# Fitting a two-helix minibinder to a bacterial transporter

The surface this binder covers is mostly helical: a stretch rich in leucine and alanine that leads to a cluster of arginines. It belongs to a transporter from Alphaproteobacteria, and the sequence may represent just one domain. The binder has 67 residues, forming two helices joined by a loop.

Target: MGGITTPALMVLGHSGVGNSLISSADRLVGTTNTAKDLLGITKSRRRKSERRVLEAEEAADNADLAARQAADLDDLQQRNARTAARIQAQSEIDERRRRRDLRQETGSLRASLGAQGISSADGSGEAVILGRERAAAEARDDAARLDALKLAGLSEEETALKRRNLLDLTRQQERQRLERLARGL

Starting binder: SDEEKQALKAKMIKEFNPMLDRSEAELKRLAELFAASEDDKVTDEVEEKTLQIAKDLVSAFIEILAV

This is the structural model for those sequences.
């Protein structure tokens, strides 16, 4: 967690994994298409390879679906990484502003109490200063809670997409199984 | 954790690429074997191995997506 800002490092790390996944998906699709084409050629020489050709077509279709799912997930994850980085950057700006405003407010209040002969180190003067500091801490805690809810929402979106993708793949594989059964294969 | 899952996914992708390399080379070998022979037993071997490569690659990639 060293000297590089966390939002920039988070975005860079995510992009690296996503680029590798998309590249592997492209190669998977290409390789399964090569296998399908080879089985098409071997079938033309022999008449009873229908099951293997059908299964190769199914594998290519599953590779195509998986590649689309990888792209959809990568797109969502990239958008969410940028959103998370923006949330963190805005939180840092807001915290700096809150600290500056508190310092100005309490400094002005201490000067005013001193001009009236009221100590800000104890008694009613201290209670006024501590009240302002407690309100600022409460505002910071509220902002942090809101940010945590926003980040959890992004994680929930990604989990939901993964669940939908799994269901889509399962449904496609079930349709493939039923089609083989309908053809007697 | 999310960070551990991303690290695992990155490792699985890194291990998948050599599998793709070997699969591409084997498919080329199988195509050459088929072109060199009209034996039905050779054709059957080419078809079976070709199909298994495609199935194995798809299965391995789907496991990566599940992480």
């Amino acid at each position: 967690m060293g000297g590089i800002t966390t939002p920039a490092l988070m975005v860079l790390g995510h992009s690296g994994v996503g680029n590798s996944l998309i590249s592997s998906a492209d190669r998977l699709v290409g390789t399964t298409n090569t296998a399908k084409d080879l089985l098409g050629i071997t079938k033309s020489r022999r008449r009873k390879s229908e099951r293997r050709v059908l299964e190769a077509e199914e594998a290519a279709d599953n590779a195509d679906l998986a590649a689309r799912q990888a792209a959809d997930l990568d797109d969502l994850q990239q958008r969410n990484a940028r959103t998370a980085a923006r949330i963190q950057a805005q939180s840092e700006i807001d915290e700096r502003r809150r600290r500056r405003d508190l310092r100005q407010e309490t400094g002005s209040l201490r000067a005013s109490l001193g001009a009236q002969g009221i100590s800000s180190a104890d008694g009613s003067g201290e209670a006024v200063i501590l009240g302002r500091e407690r309100a600022a801490a409460e505002a910071r805690d509220d902002a942090a809670r809101l940010d945590a809810l926003k980040l959890a929402g992004l994680s929930e979106e990604e989990t939901a997409l993964k669940r939908r993708n799994l269901l889509d793949l399962t449904r496609q594989q079930e349709r493939q199984r039923l089609e083989r059964l309908a053809r007697g294969l | 954790s999310d960070e551990e899952k991303q690290a695992l996914k990155a490792k699985m992708i890194k291990e998948f690429n050599p599998m793709l390399d070997r699969s591409e080379a084997e498919l080329k070998r199988l195509a050459e074997l088929f072109a060199a022979s009209e034996d039905d037993k050779v054709t059957d071997e080419v078809e079976e191995k070709t199909l298994q490569i495609a199935k194995d690659l798809v299965s391995a990639f789907i496991e990566i997506l599940a992480v």

All structures here are computer models, and all binding effects are predicted from them rather than measured. Each design makes substitutions in the running best binder and is compared with it.

## Glu24→Arg + Asp at 48 (Glu48→Asp)

Q: Does Glu24→Arg + Glu48→Asp make this binder stickier to the target?

A: Yes, it is predicted to be stickier, and becomes the running best. In the first helix, position 24 gives up a salt bridge to target Arg27 and a hydrogen bond to Thr31. The new arginine lies against Thr31, close to a like charge. In the second helix, Asp48 keeps the salt bridge to target Arg52. These contacts don't explain the gain.

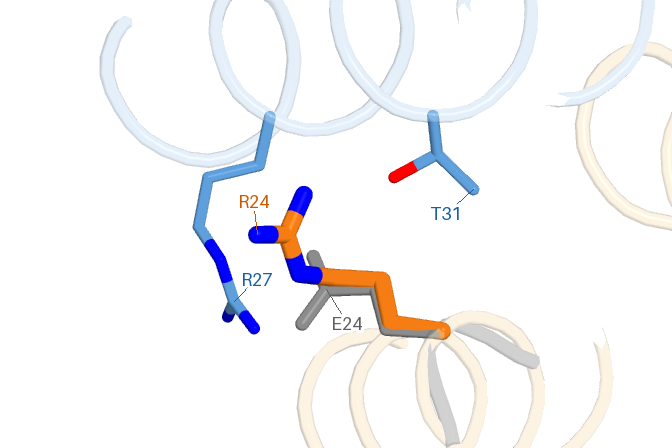
Glu24→Arg beside target Arg27 and Thr31, with the old side chain gray, the new one orange and target residues blue. In every panel, a dashed line is a polar contact in that particular model; the text goes by what most predictions agree on, which may be fewer bonds.

## Leu51→Glu + Leu57→Met

Q: Would Leu51→Glu + Leu57→Met likely compromise the binder's hold?

A: Yes, the predicted hold is far weaker. Leu51 rests against target Leu39, Arg52, Glu55 and Ala56. Glutamate keeps only Leu39 from that set, while adding a salt bridge to Lys43. Met57 touches target Thr31 as leucine does, so the likelier culprit is a charge replacing greasy packing at 51.

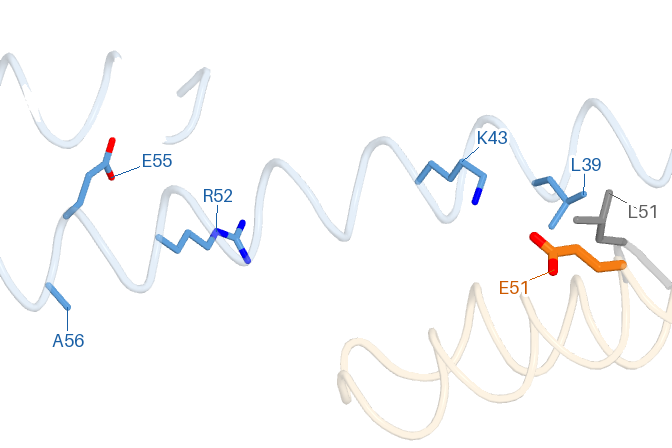
Leu51→Glu among target Leu39, Lys43, Arg52, Glu55 and Ala56.

## Phe34→Leu + Val58→Phe

Q: Is binding lost with Phe34→Leu + Val58→Phe?

A: Yes, predicted binding declines. Leu34 retains phenylalanine's contacts with target Ile41, Thr42 and Arg45, but offers less surface. Phe58 leaves target Ala59 and Ala63 for Asn62 and Leu169. Either size change could be responsible.

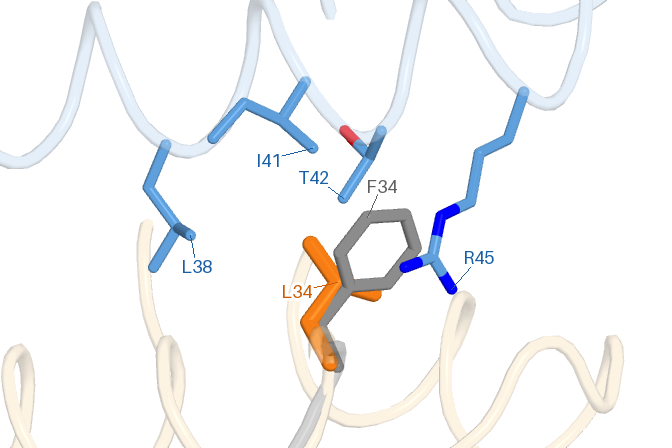
Phe34→Leu near target Leu38, Ile41, Thr42 and Arg45.

## Ile13→Phe + Leu51→Ile

Q: Is Ile13→Phe + Leu51→Ile better, worse or the same as the running best?

A: About the same in predicted binding, so it is set aside. Phe13 adds target Ser24 to its neighbors Ser20 and Leu21. Ile51 keeps target Leu39 and Arg52 but loses Glu55 and Ala56. Both swaps preserve hydrophobic character, which may explain the tolerance.

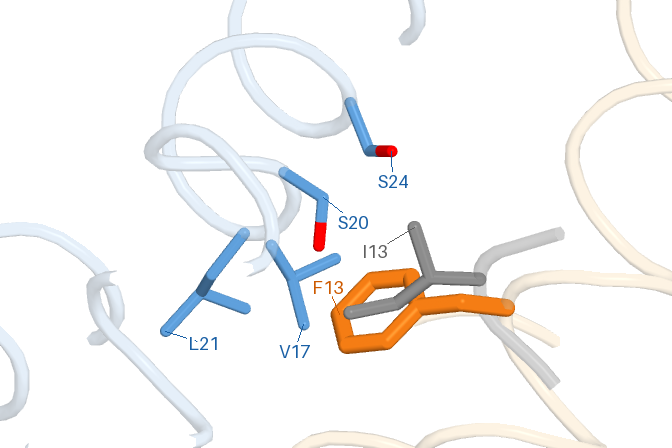
Ile13→Phe near target Val17, Ser20, Leu21 and Ser24.

## Asp44→Glu + Asp48→Glu

Q: Is Asp44→Glu + Asp48→Glu affinity-enhancing, affinity-reducing or neutral?

A: Neutral in the models, and the aspartates stay. Both longer acids still pair with target Arg52, although position 44 loses its salt bridges to Arg46 and Lys48. Charge seems to matter more than length here.

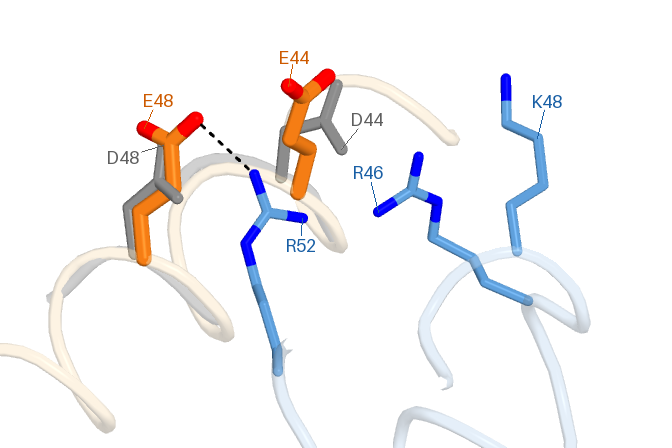
Asp44→Glu + Asp48→Glu facing target Arg46, Lys48 and Arg52.

## Ile13→Met + Asp40→Glu

Q: Does Ile13→Met + Asp40→Glu outperform the running best?

A: No, they are predicted to bind alike, and neither substitution is kept. Met13 holds on to target Leu21 but lets go of Ser20. Glu40, in the second helix, preserves aspartate's salt bridges to target Arg46 and Lys48.

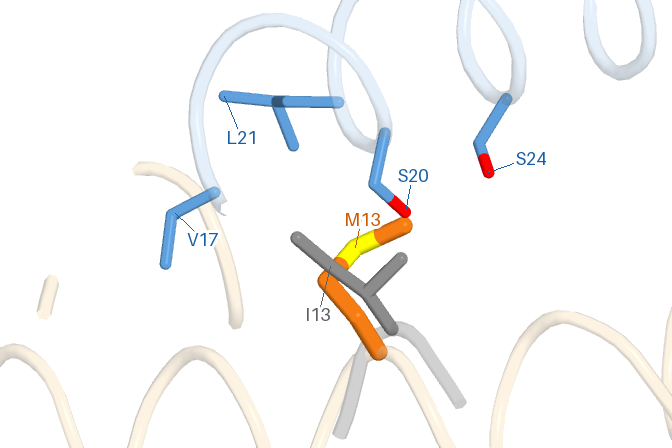
Ile13→Met near target Val17, Ser20, Leu21 and Ser24.

## Glu47→Ser

Q: Does Glu47→Ser make this binder stickier?

A: Yes, it is computed to be stickier, and Ser47 carries forward. Glutamate touches target Leu39, hydrogen-bonds to Thr42 and Ser49, and forms salt bridges with Arg46 and Arg52. Serine merely rests against Arg52. Lost contacts can't explain a gain, but perhaps stripping water from a charge in this crowded spot costs more than its bonds repay.

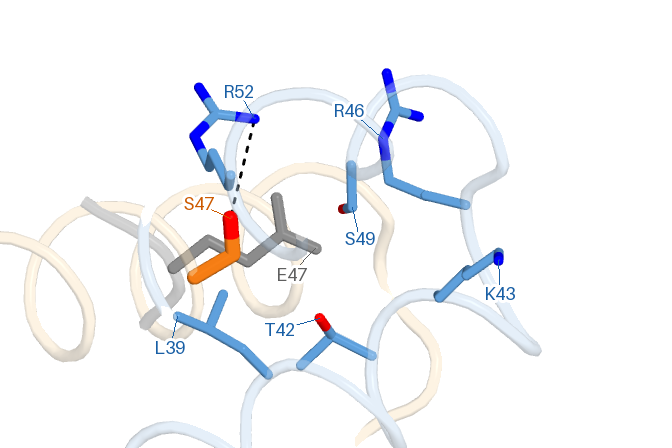
Glu47→Ser among target Leu39, Thr42, Arg46, Ser49 and Arg52.

## Lys9→Trp

Q: Would Lys9→Trp likely compromise the binder's hold?

A: Unlikely; the predicted hold stays about the same, and Lys9 remains. Tryptophan keeps the contact with target Val17, removes a like charge near Lys162, and reaches Leu21, Leu73 and Gln77. Why this brings no benefit is unclear.

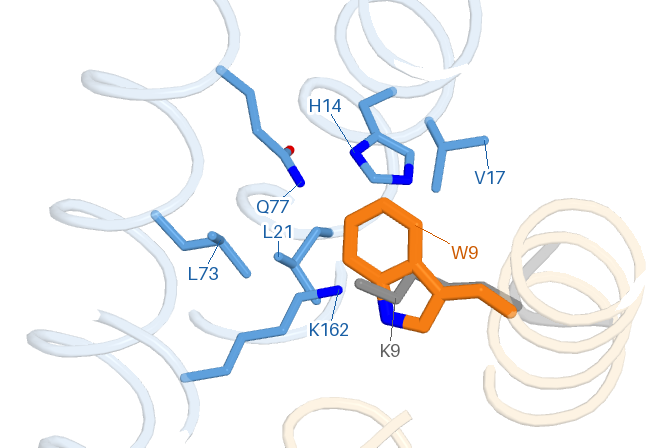
Lys9→Trp near target Val17, Leu21, Leu73, Gln77 and Lys162.

## Asp44→Leu + Lys55→Leu

Q: Is binding lost with Asp44→Leu + Lys55→Leu?

A: Yes, predicted binding falls sharply. Two second-helix salt bridges disappear: binder Asp44 to target Arg46, and binder Lys55 to target Glu55. The leucines only graze target Arg52 and Ala59, so they apparently supply little packing in return.

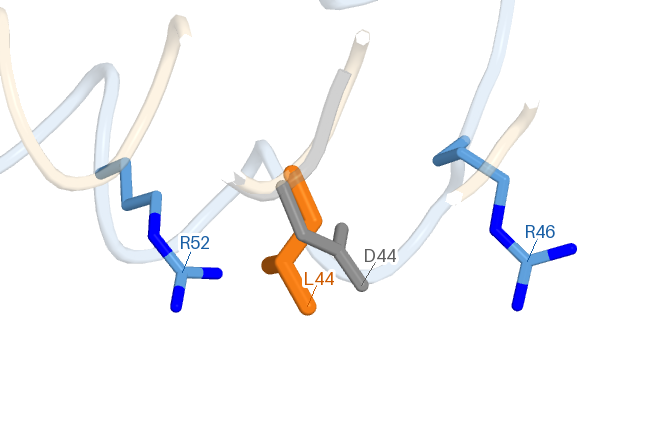
Asp44→Leu beside target Arg46 and Arg52.

## Ser37→Phe

Q: Is Ser37→Phe better, worse or the same as the running best?

A: Far worse, by prediction. Ser37 sits in the binder's loop and makes a backbone hydrogen bond with target Arg45. With phenylalanine, the modelling finds no reliable bound arrangement. A bulky ring may disrupt the turn between the helices.

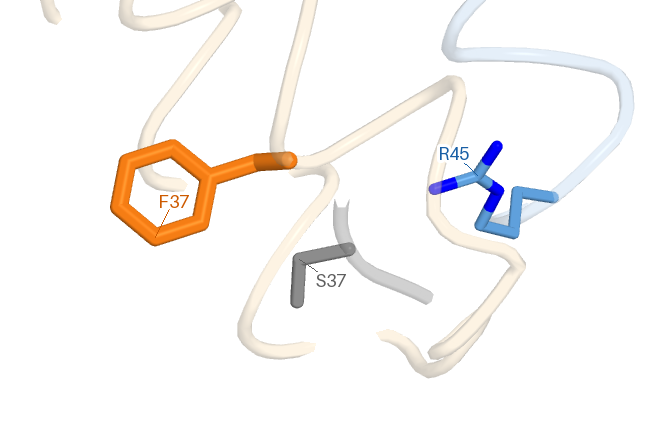
Ser37→Phe near target Arg45, with the variant overlaid on the earlier design's pose.

## Asp40→Trp + Leu65→Trp

Q: Is Asp40→Trp + Leu65→Trp affinity-enhancing, affinity-reducing or neutral?

A: It is predicted to be neutral, and is not adopted. Trp40 still touches target Arg46 but loses the salt bridge. Near the binder's tail, Trp65 keeps target Ala70 and trades Leu21 and Ala66 for Gln69, Leu73, Asn165 and Leu166. Both sites seem to have room, though a gain could be masking a loss.

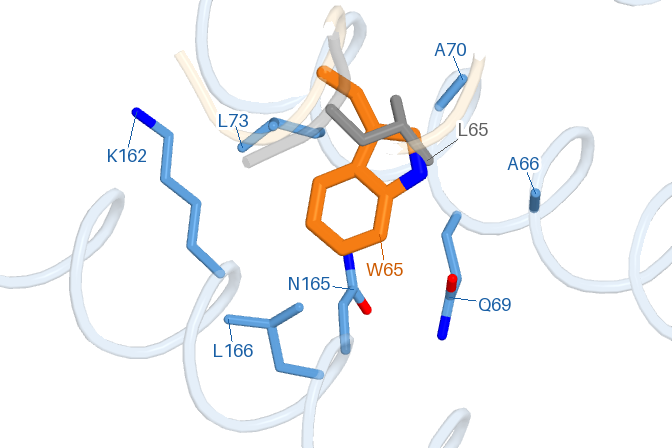
Leu65→Trp near target Ala66, Gln69, Ala70, Leu73, Asn165 and Leu166.

## Glu38→Ala + Ser47→Phe

Q: Does Glu38→Ala + Ser47→Phe outperform the running best?

A: No, it underperforms in predicted binding. In the loop, Ala38 gives up most of glutamate's contact with target Arg45. Phe47 adds target Leu39, Thr42 and Ser49 to serine's Arg52 contact, refilling space that Glu47 once occupied. This fits a preference for a small residue at 47, although Ala38 could also be to blame.

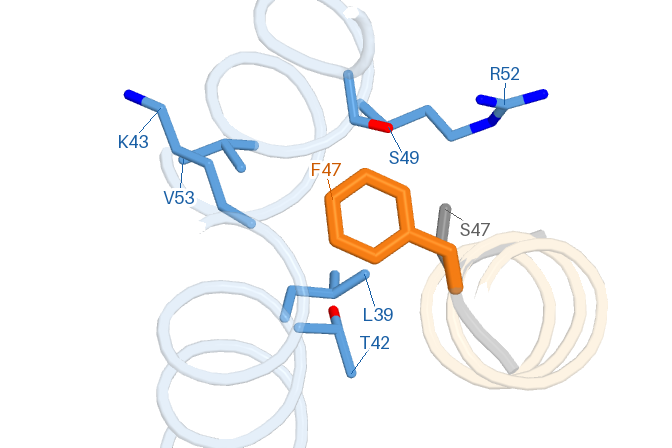
Ser47→Phe among target Leu39, Thr42, Ser49 and Arg52.

## Asp21→Glu + Asp40→Gln

Q: Does Asp21→Glu + Asp40→Gln make this binder stickier?

A: No, it is modelled as about equally sticky, so the running best stands. Glu21 maintains the first helix's salt bridge to target Arg27. Gln40 exchanges the salt bridge with target Arg46 for a hydrogen bond to the backbone of Arg45. Again, the charge at 40 looks dispensable.

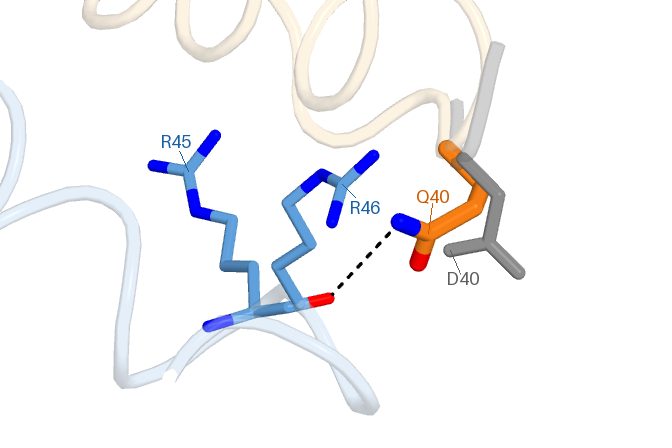
Asp40→Gln beside target Arg45 and Arg46.

## Asp48→Lys

Q: Would Asp48→Lys likely compromise the binder's hold?

A: Yes, the predicted hold weakens greatly. The salt bridge to target Arg52 disappears, and lysine hardly reaches that residue. Binder Asp40 also loses target Arg46, though binder Asp44 picks up Arg52. Since both acids work at 48, a positive charge facing the arginine cluster is the probable problem.

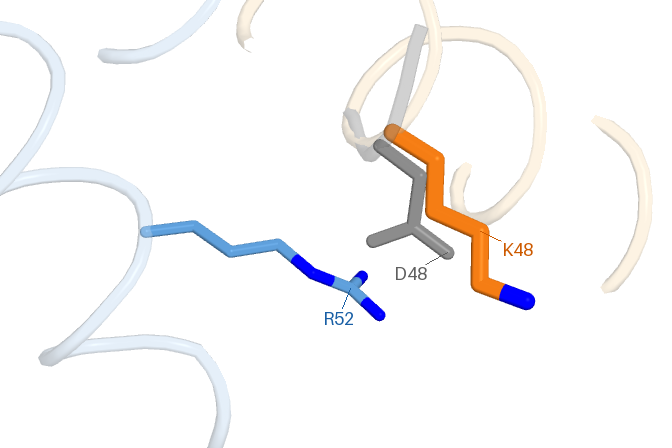
Asp48→Lys beside target Arg52.

## Ala31→Lys

Q: Is binding lost with Ala31→Lys?

A: Yes, predicted binding drops steeply. Ala31, in the first helix, sits against target Leu38, and the lysine variant yields no trustworthy model of the complex. A long, charged side chain probably cannot fit this close hydrophobic contact.

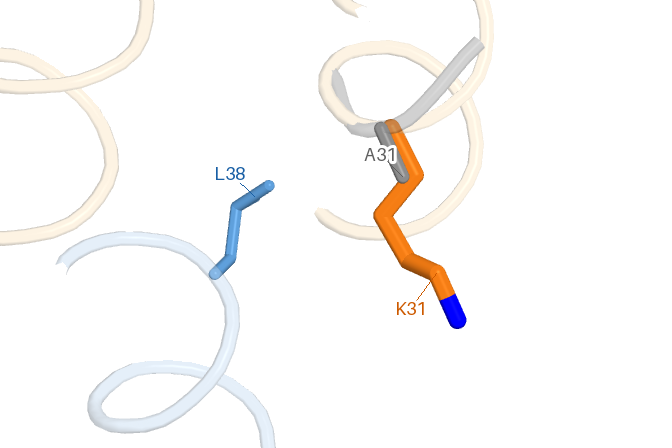
Ala31→Lys near target Leu38, with the variant overlaid on the earlier design's pose.

## Gln6→Leu + Thr50→Leu

Q: Is Gln6→Leu + Thr50→Leu better, worse or the same as the running best?

A: Better in predicted binding, and both substitutions are kept. Gln6 only brushes target Gly13, His14 and Val17, whereas Leu6 settles against all three. Leu50 loses threonine's contact with target Ala35 but keeps Leu38 and Leu39. Both put greasy side chains against largely nonpolar surface, a plausible benefit that can't be assigned to either alone.

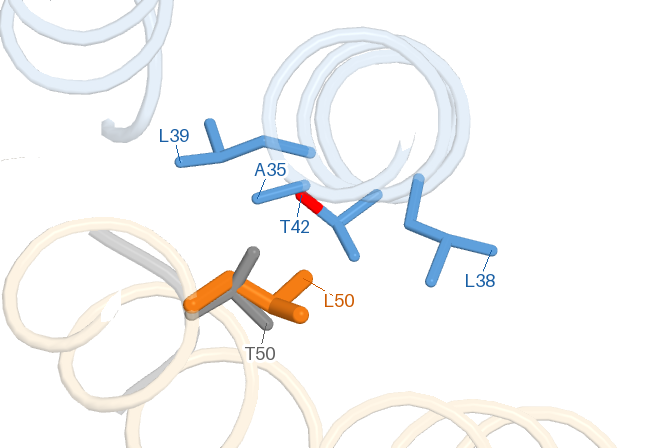
Thr50→Leu near target Ala35, Leu38, Leu39 and Thr42.

## The final binder

The overall best carries Gln6→Leu + Glu24→Arg + Glu47→Ser + Glu48→Asp + Thr50→Leu. It is predicted to bind far better than the start, with a confidently modelled interface.

Final binder: SDEEKLALKAKMIKEFNPMLDRSRAELKRLAELFAASEDDKVTDEVSDKLLQIAKDLVSAFIEILAV

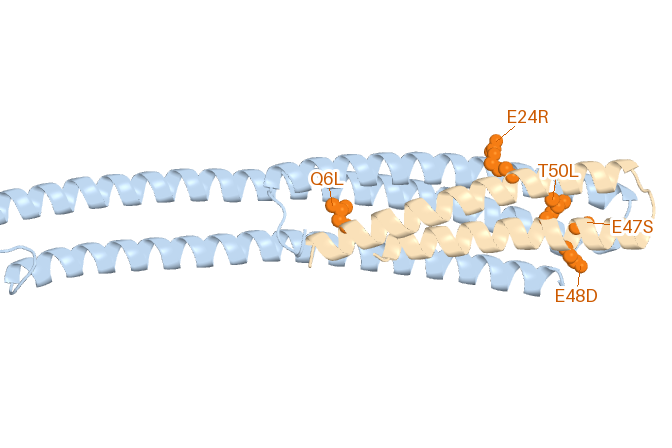
The final complex, with the target pale blue, the binder pale orange and side chains that differ from the start as orange spheres.

## What this target wants

The predictions favor hydrophobic side chains along the target's nonpolar stretch: binder Leu6 against target Val17, binder Leu50 against target Leu38 and Leu39, and leucine or isoleucine beside them at binder position 51. Binder Phe34 and Val58 are best left alone, given their joint test. Binder Phe61 also packs broadly, but its importance is untested.

Around the target's charged residues, the models favor an acid at binder position 48, probably another at 44, and Lys55 opposite target Glu55. Position 47 does best with a small, uncharged serine. Binder positions 9, 13, 40 and 65 appear more forgiving.

The predictions argue against lysine at binder positions 31 or 48, a bulky ring at 37, probably a charge at 51, and trading salt bridges for leucines that hardly reach the target.